# Nanobody variants against a bacterial plasmid maintenance system killer protein

The target is the bacterial plasmid maintenance system killer protein.

Target sequence: MIENFKDRRLKRLYERADRSKIQADLVDKVERILARLEQALVIEDMDLPGYRLHSLKGDLKGFWSVSISGNWRVIFRFENGKARDVEMIDYH

Starting nanobody, numbered sequentially along the chain: QVQLVESGGGLVQPGGSLRLSCAASGFLLIAFTMYWVRQPPGKGLEWVSGINVGGGETIYADSVEGRFTIIRDNDKKMVYLQMTSLKTEDTAVYYCAKGRRLGPNAPLEYEGQGTQVTVSS

All structures and binding outcomes described here come from prediction rather than measurement.

## Arg101Pro

Arg101Pro in the nanobody lowers predicted affinity relative to the starting design. Arg101 has no stable target contact, yet the proline variant cannot be placed reliably. Proline may distort the loop carrying binder Arg100, which forms a salt bridge with target Glu38.

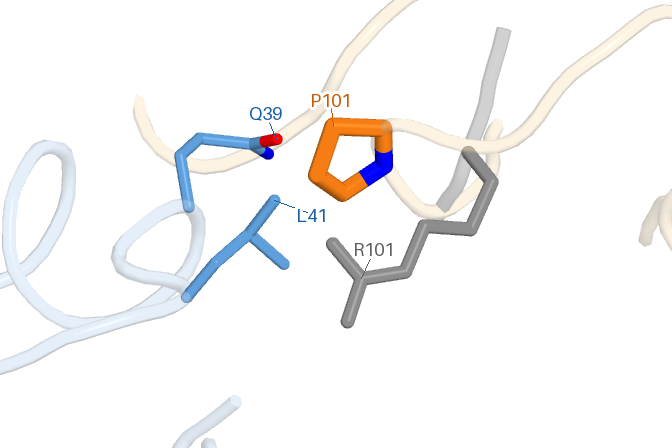
Arg101Pro near target Gln39 and Leu41, with the old side chain gray, the new one orange and target residues blue. These views use one predicted model apiece and draw its polar contacts as dashes; the description keeps to bonds found in a majority of the models.

## Val53Pro

With Val53Pro, predicted affinity rises, and this design becomes the running best. Both side chains rest against target Gln39, so the contacts do not explain the gain; proline may steady the loop.

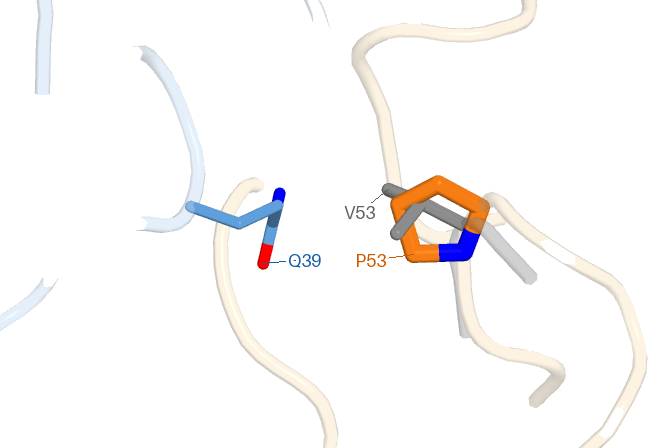
Val53Pro beside target Gln39.

## Phe27Arg/Ala31Arg/Pro53His

Phe27Arg/Ala31Arg/Pro53His is strongly disfavored by the calculation, which finds no reliable binding mode. In the running best, Phe27 grazes target residues 14–17, Ala31 fits against target Ala35 and Glu38, and Pro53 meets target Gln39. Arginine may overfill position 31, but no mutation can be singled out.

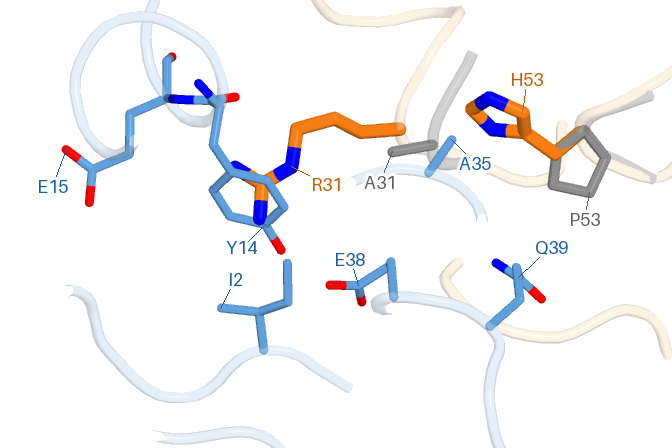
Ala31Arg and Pro53His laid onto the earlier pose, with target Tyr14, Ala35, Glu38 and Gln39.

## Arg101Tyr

Predicted affinity falls with Arg101Tyr. In the running best, Arg101 lies against target Leu41, whereas tyrosine only brushes target Met1. Binder Arg100 gains a hydrogen bond to the backbone of target Ile2, which apparently does not compensate.

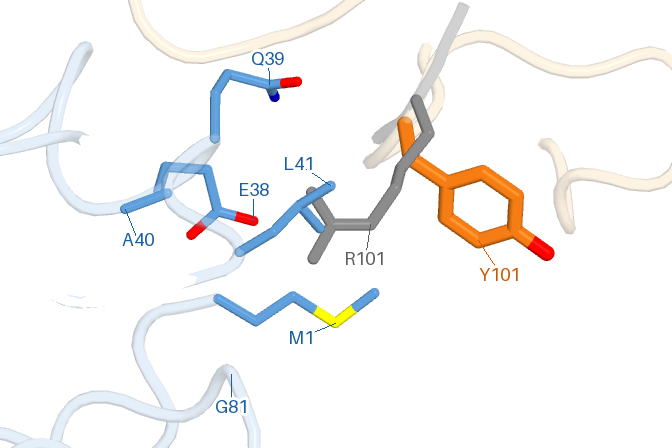
Arg101Tyr near target Met1, Glu38 and Leu41.

## Ile30Leu/Pro53Val/Gly54Phe

The combination Ile30Leu/Pro53Val/Gly54Phe is expected to hurt binding. Residue 30 shifts from target Glu31 to Arg32, Val53 still meets target Gln39, and residue 54 has no stable contact before or after. Binder Phe32 loses contact with target Glu38. Undoing the favorable proline plausibly contributes, although this design does not separate the effects.

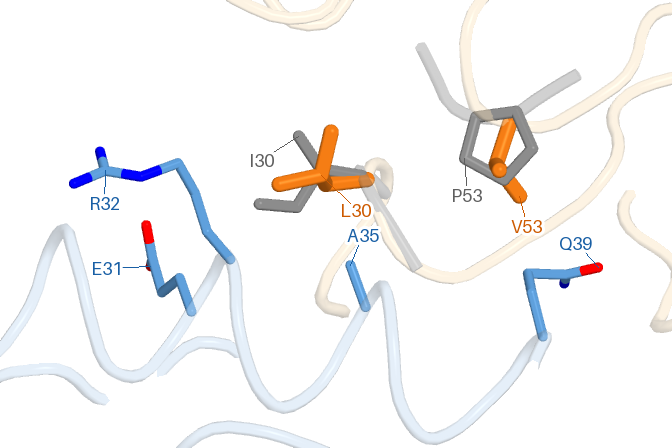
Ile30Leu and Pro53Val with target Glu31, Arg32, Ala35 and Gln39.

## Gly26Asp/Phe32Lys/Arg100Asn

Predicted affinity decreases sharply with Gly26Asp/Phe32Lys/Arg100Asn, and no dependable complex emerges. Gly26 only skims the target, but Phe32 sits against target Tyr14 and Glu38, and Arg100 pairs with that glutamate. Removing both an aromatic contact and a salt bridge is a likely cause.

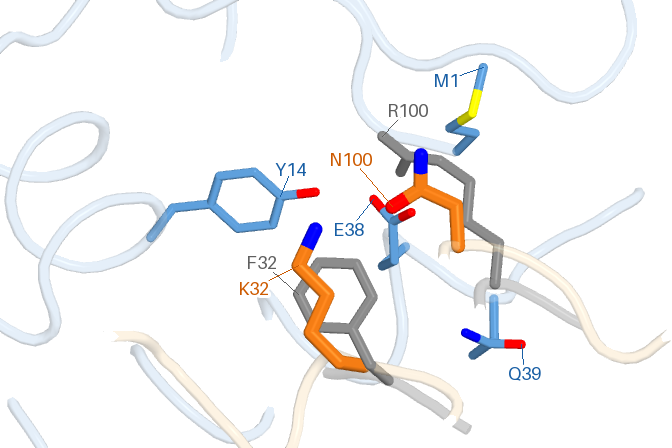
Arg100Asn and Phe32Lys with target Met1, Tyr14, Glu38 and Gln39.

## Ile30Leu

Ile30Leu alone leaves predicted affinity about unchanged and is not carried forward. Leucine keeps the contact with target Ala35 and trades target Glu31 for Arg32, suggesting that this helix surface accepts either aliphatic shape.

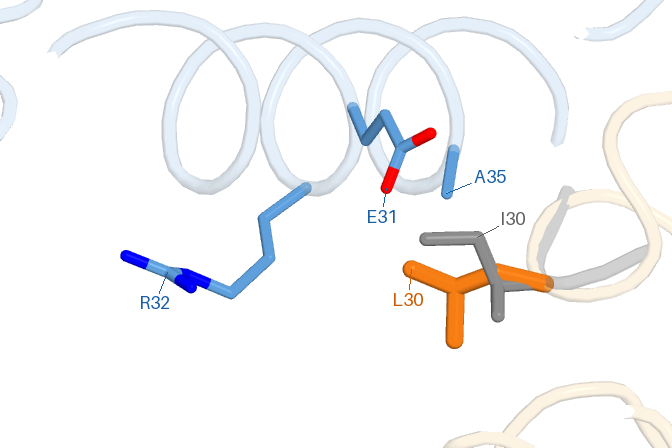
Ile30Leu beside target Glu31, Arg32 and Ala35.

## Phe27Trp/Ala31Lys/Arg101Thr

Phe27Trp/Ala31Lys/Arg101Thr is computed to be highly unfavorable, and the binder's placement becomes uncertain. The mutations enlarge peripheral residue 27, put a long charged chain where Ala31 meets target Ala35 and Glu38, and shorten the residue that reached target Leu41. Any of them could contribute.

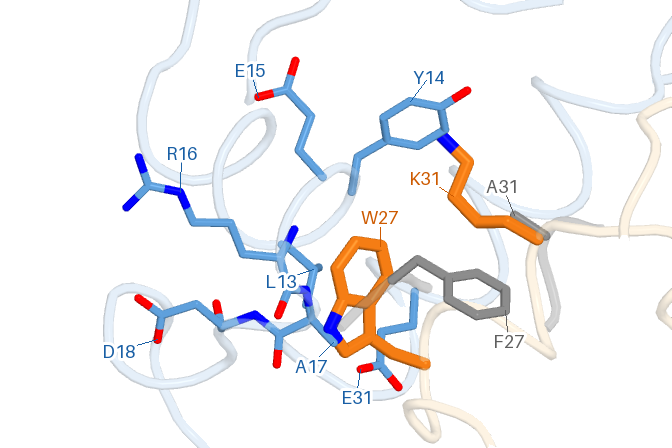
Phe27Trp and Ala31Lys laid onto the earlier pose, with target Tyr14, Glu15, Arg16 and Glu31.

## Arg100Met

Arg100Met causes a steep fall in predicted affinity, leaving no trustworthy pose. Arg100 lies against target Met1, forms the salt bridge with target Glu38, and hydrogen-bonds through its backbone to target Gln39. Methionine is also long and flexible but uncharged, so the charged group probably matters most.

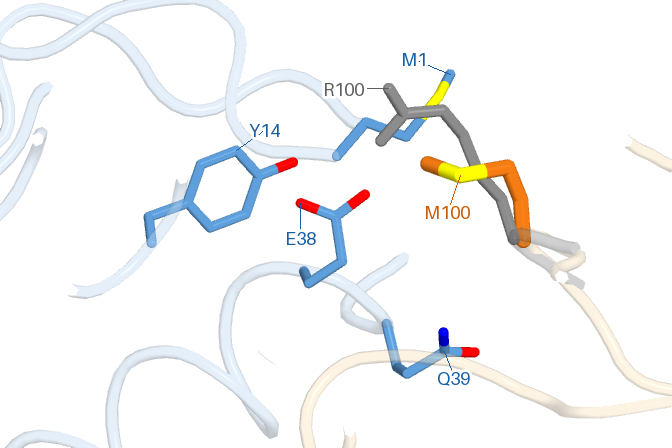
Arg100Met with target Met1, Tyr14, Glu38 and Gln39.

## Ala31Val

The calculation disfavors Ala31Val. Valine keeps target Ala35 and reaches target Tyr14 and Leu34, but loses alanine's contact with target Glu38 and its backbone hydrogen bond to target Gln39. Binder Phe32 also leaves Glu38, while binder Leu28 and Arg100 gain contacts with target Leu13 and Ile2, respectively. The added bulk seems to shift the binder into a poorer fit.

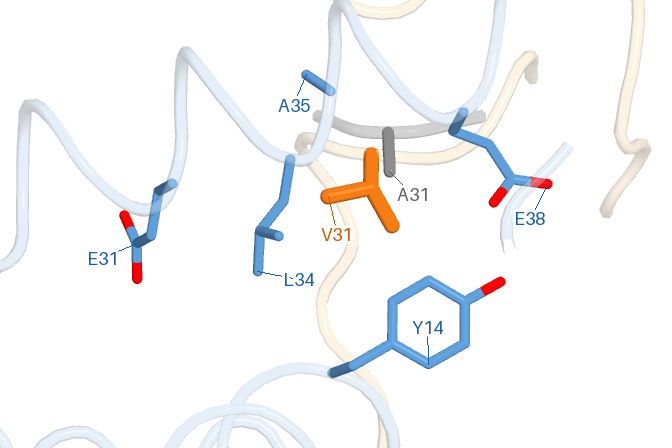
Ala31Val among target Tyr14, Leu34, Ala35 and Glu38.

## Gly26Trp/Leu28Phe/Arg101Tyr

Gly26Trp/Leu28Phe/Arg101Tyr is expected to hurt binding badly and yields no well-defined complex. In the running best, Leu28 nestles against target Tyr14 and Glu31 and shares a backbone hydrogen bond with that tyrosine. Larger rings at 26 and 28 may disturb this arrangement, and Arg101Tyr is already unfavorable alone.

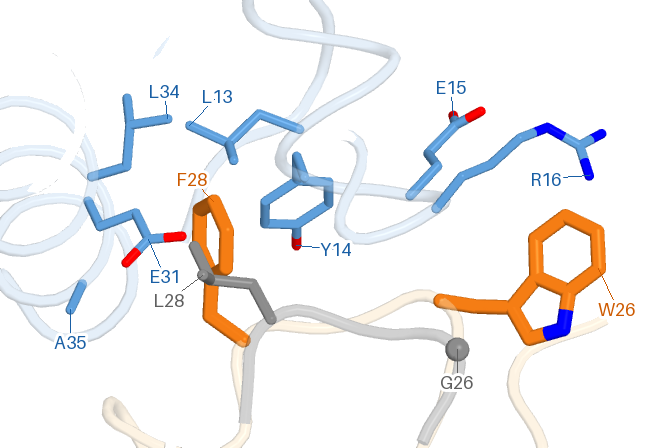
Leu28Phe and Gly26Trp with target Tyr14, Glu15, Arg16 and Glu31.

## Leu28Met/Ile30Asn/Arg101Asp

With Leu28Met/Ile30Asn/Arg101Asp, predicted affinity falls far below that of the running best, and the pose is unresolved. Besides changing the side chain on target Tyr14, the design makes the contact with target Ala35 polar and reverses the charge at 101. Aspartate might be repelled by target Glu38, but the effects are confounded.

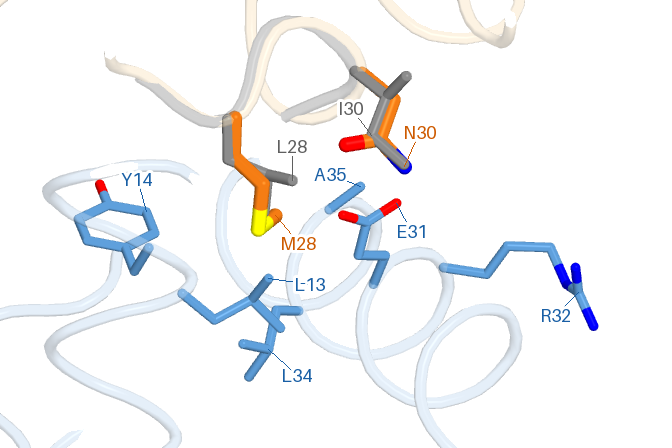
Leu28Met and Ile30Asn with target Tyr14, Glu31, Arg32 and Ala35.

## Leu28Met

By itself, Leu28Met is computed to be roughly neutral and is not retained. Methionine preserves leucine's contacts and adds target Leu13, Leu34 and Ala35, without clear benefit. This points to the other mutations, or the combination, as the source of the preceding design's loss.

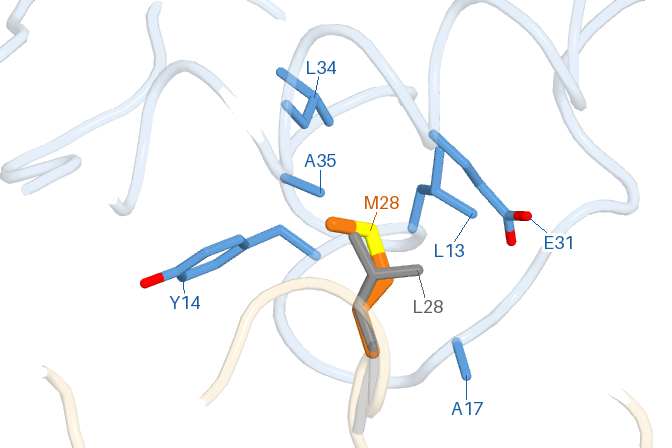
Leu28Met among target Leu13, Tyr14, Glu31, Leu34 and Ala35.

## Thr33Pro

Thr33Pro is favored by the calculation and joins Pro53 in the running best. Either residue makes only glancing contact with target Gln39, but binder Arg101 gains a hydrogen bond to the backbone of target Glu38. The benefit may therefore be indirect, through the positioning of neighboring loops.

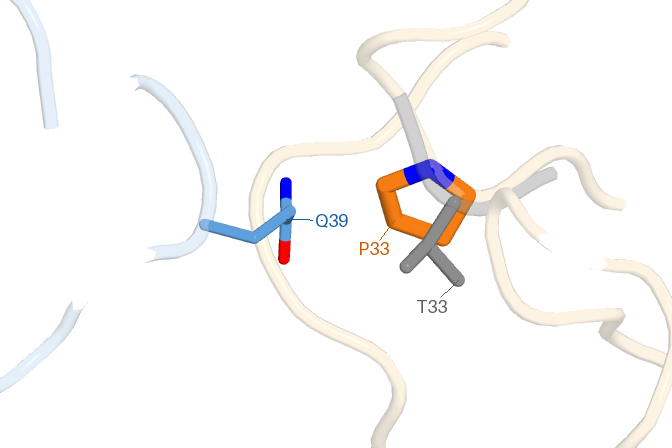
Thr33Pro near target Gln39.

## Ala31Leu

Predicted affinity decreases greatly with Ala31Leu, and the binder has no convincing placement. Together with the valine result, this suggests that the space against target Ala35 and Glu38 suits a methyl group, with a penalty that grows with size.

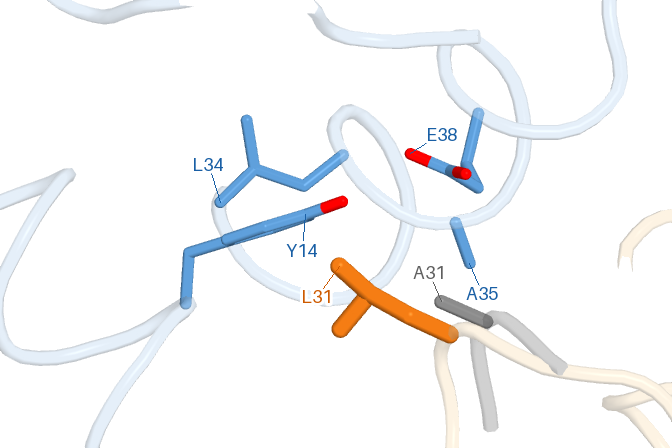
Ala31Leu with target Tyr14, Leu34, Ala35 and Glu38.

## Gly26Val

Gly26Val is computed to be very unfavorable. Glycine lightly touches target Glu15, Arg16 and Ala17, and valine still brushes the first two, so the contacts do not explain so large a loss. The loop may need a backbone conformation that glycine adopts easily and valine does not.

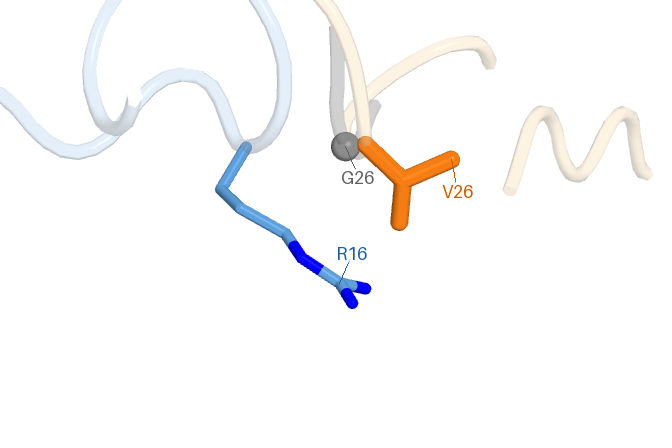
Gly26Val near target Arg16.

## Leu29Phe/Ile30Leu/Pro33Val

Predicted affinity increases with Leu29Phe/Ile30Leu/Pro33Val, and all three mutations enter the running best. Residue 29 still lacks a stable contact, residue 30 moves from target Glu31 to Arg32, and residue 33 still grazes target Gln39. Binder Arg100 gains hydrogen bonds to target Tyr14 and the Ile2 backbone, and binder Arg101 reaches target Met1, while binder Phe32 loses target Glu38.

Better seating of the arginines may underlie the gain. Ile30Leu alone is neutral in an earlier background, which hints at positions 29 or 33 without isolating either.

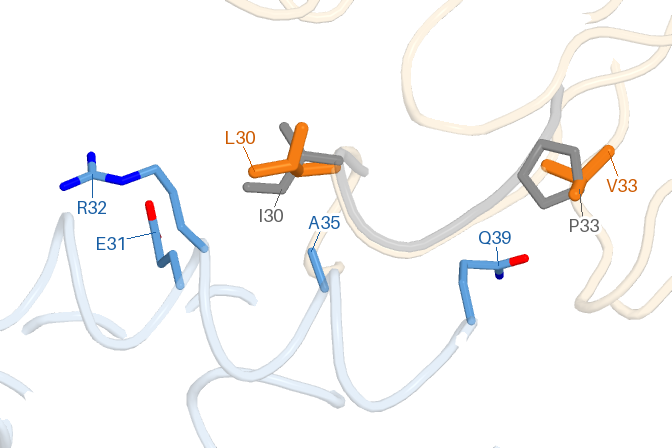
Ile30Leu and Pro33Val with target Glu31, Arg32, Ala35 and Gln39.

## Arg101Tyr in the Phe29/Leu30/Val33 background

Arg101Tyr again lowers predicted affinity. Arginine now contacts target Met1 and hydrogen-bonds to the backbone of target Glu38, whereas tyrosine makes no lasting contact. The rigid ring probably cannot follow arginine's path to these partners.

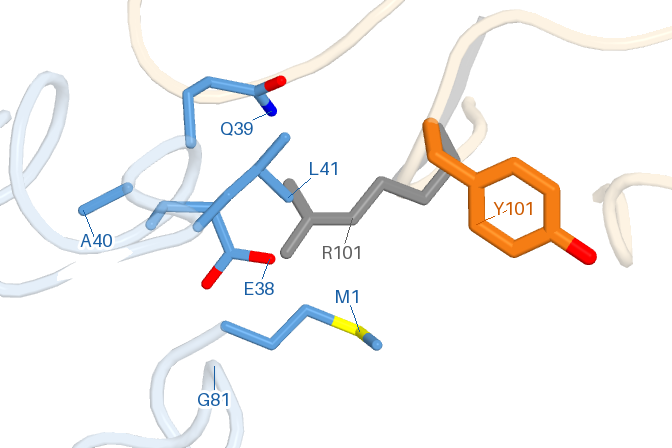
Arg101Tyr with target Met1, Glu38, Gln39 and Leu41.

## Phe32Tyr

The calculation strongly disfavors Phe32Tyr. Both rings lie against target Tyr14, so the contacts offer no explanation. The added hydroxyl may be crowded, or buried without a partner.

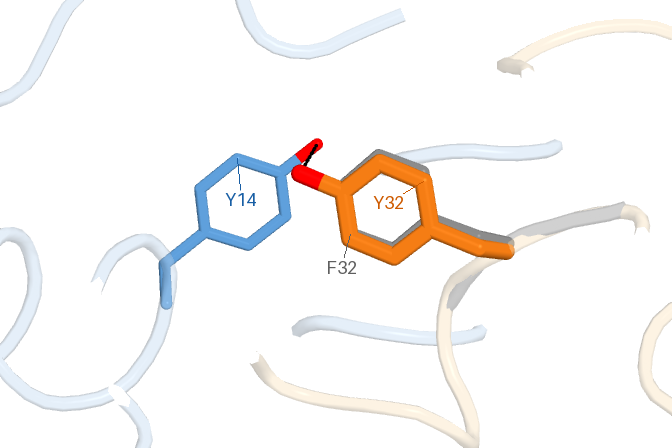
Phe32Tyr beside target Tyr14.

## Leu29Phe/Ile30Leu/Thr33Val/Val53Pro

The best design overall carries Leu29Phe/Ile30Leu/Thr33Val/Val53Pro. Its predicted affinity is far above that of the start, and its interface is modelled with confidence.

Final sequence: QVQLVESGGGLVQPGGSLRLSCAASGFLFLAFVMYWVRQPPGKGLEWVSGINPGGGETIYADSVEGRFTIIRDNDKKMVYLQMTSLKTEDTAVYYCAKGRRLGPNAPLEYEGQGTQVTVSS

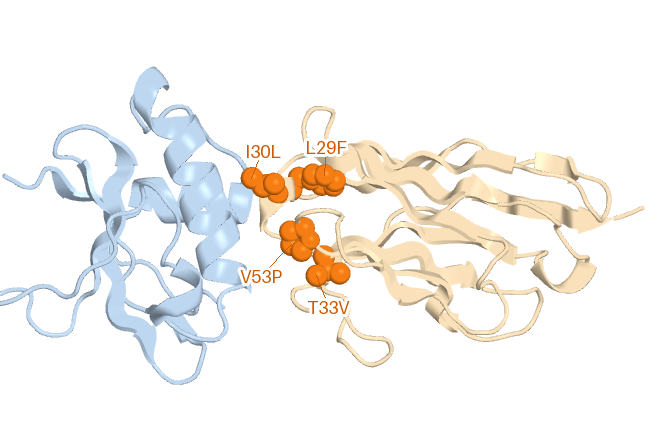
The final complex, with the target pale blue, the binder pale orange and side chains that differ from the start as orange spheres.

The predictions favor arginine at binder positions 100 and 101. Arg100 pairs with target Glu38 and hydrogen-bonds to target Ile2, Tyr14 and Gln39, while Arg101 reaches target Met1 and the Glu38 backbone. Against the target's helices, they favor nonpolar side chains: leucine or methionine at 28 and phenylalanine at 32 on target Tyr14, leucine or isoleucine at 30 on target Ala35, and a small alanine at 31. Proline is preferred to valine at 53, beside target Gln39. Proline is preferred to threonine at 33, while Val33 and Phe29 are supported only together with Leu30.

The predictions argue against enlarging binder Ala31, replacing either arginine, adding a hydroxyl to Phe32, or exchanging Gly26 for a bulky residue such as valine.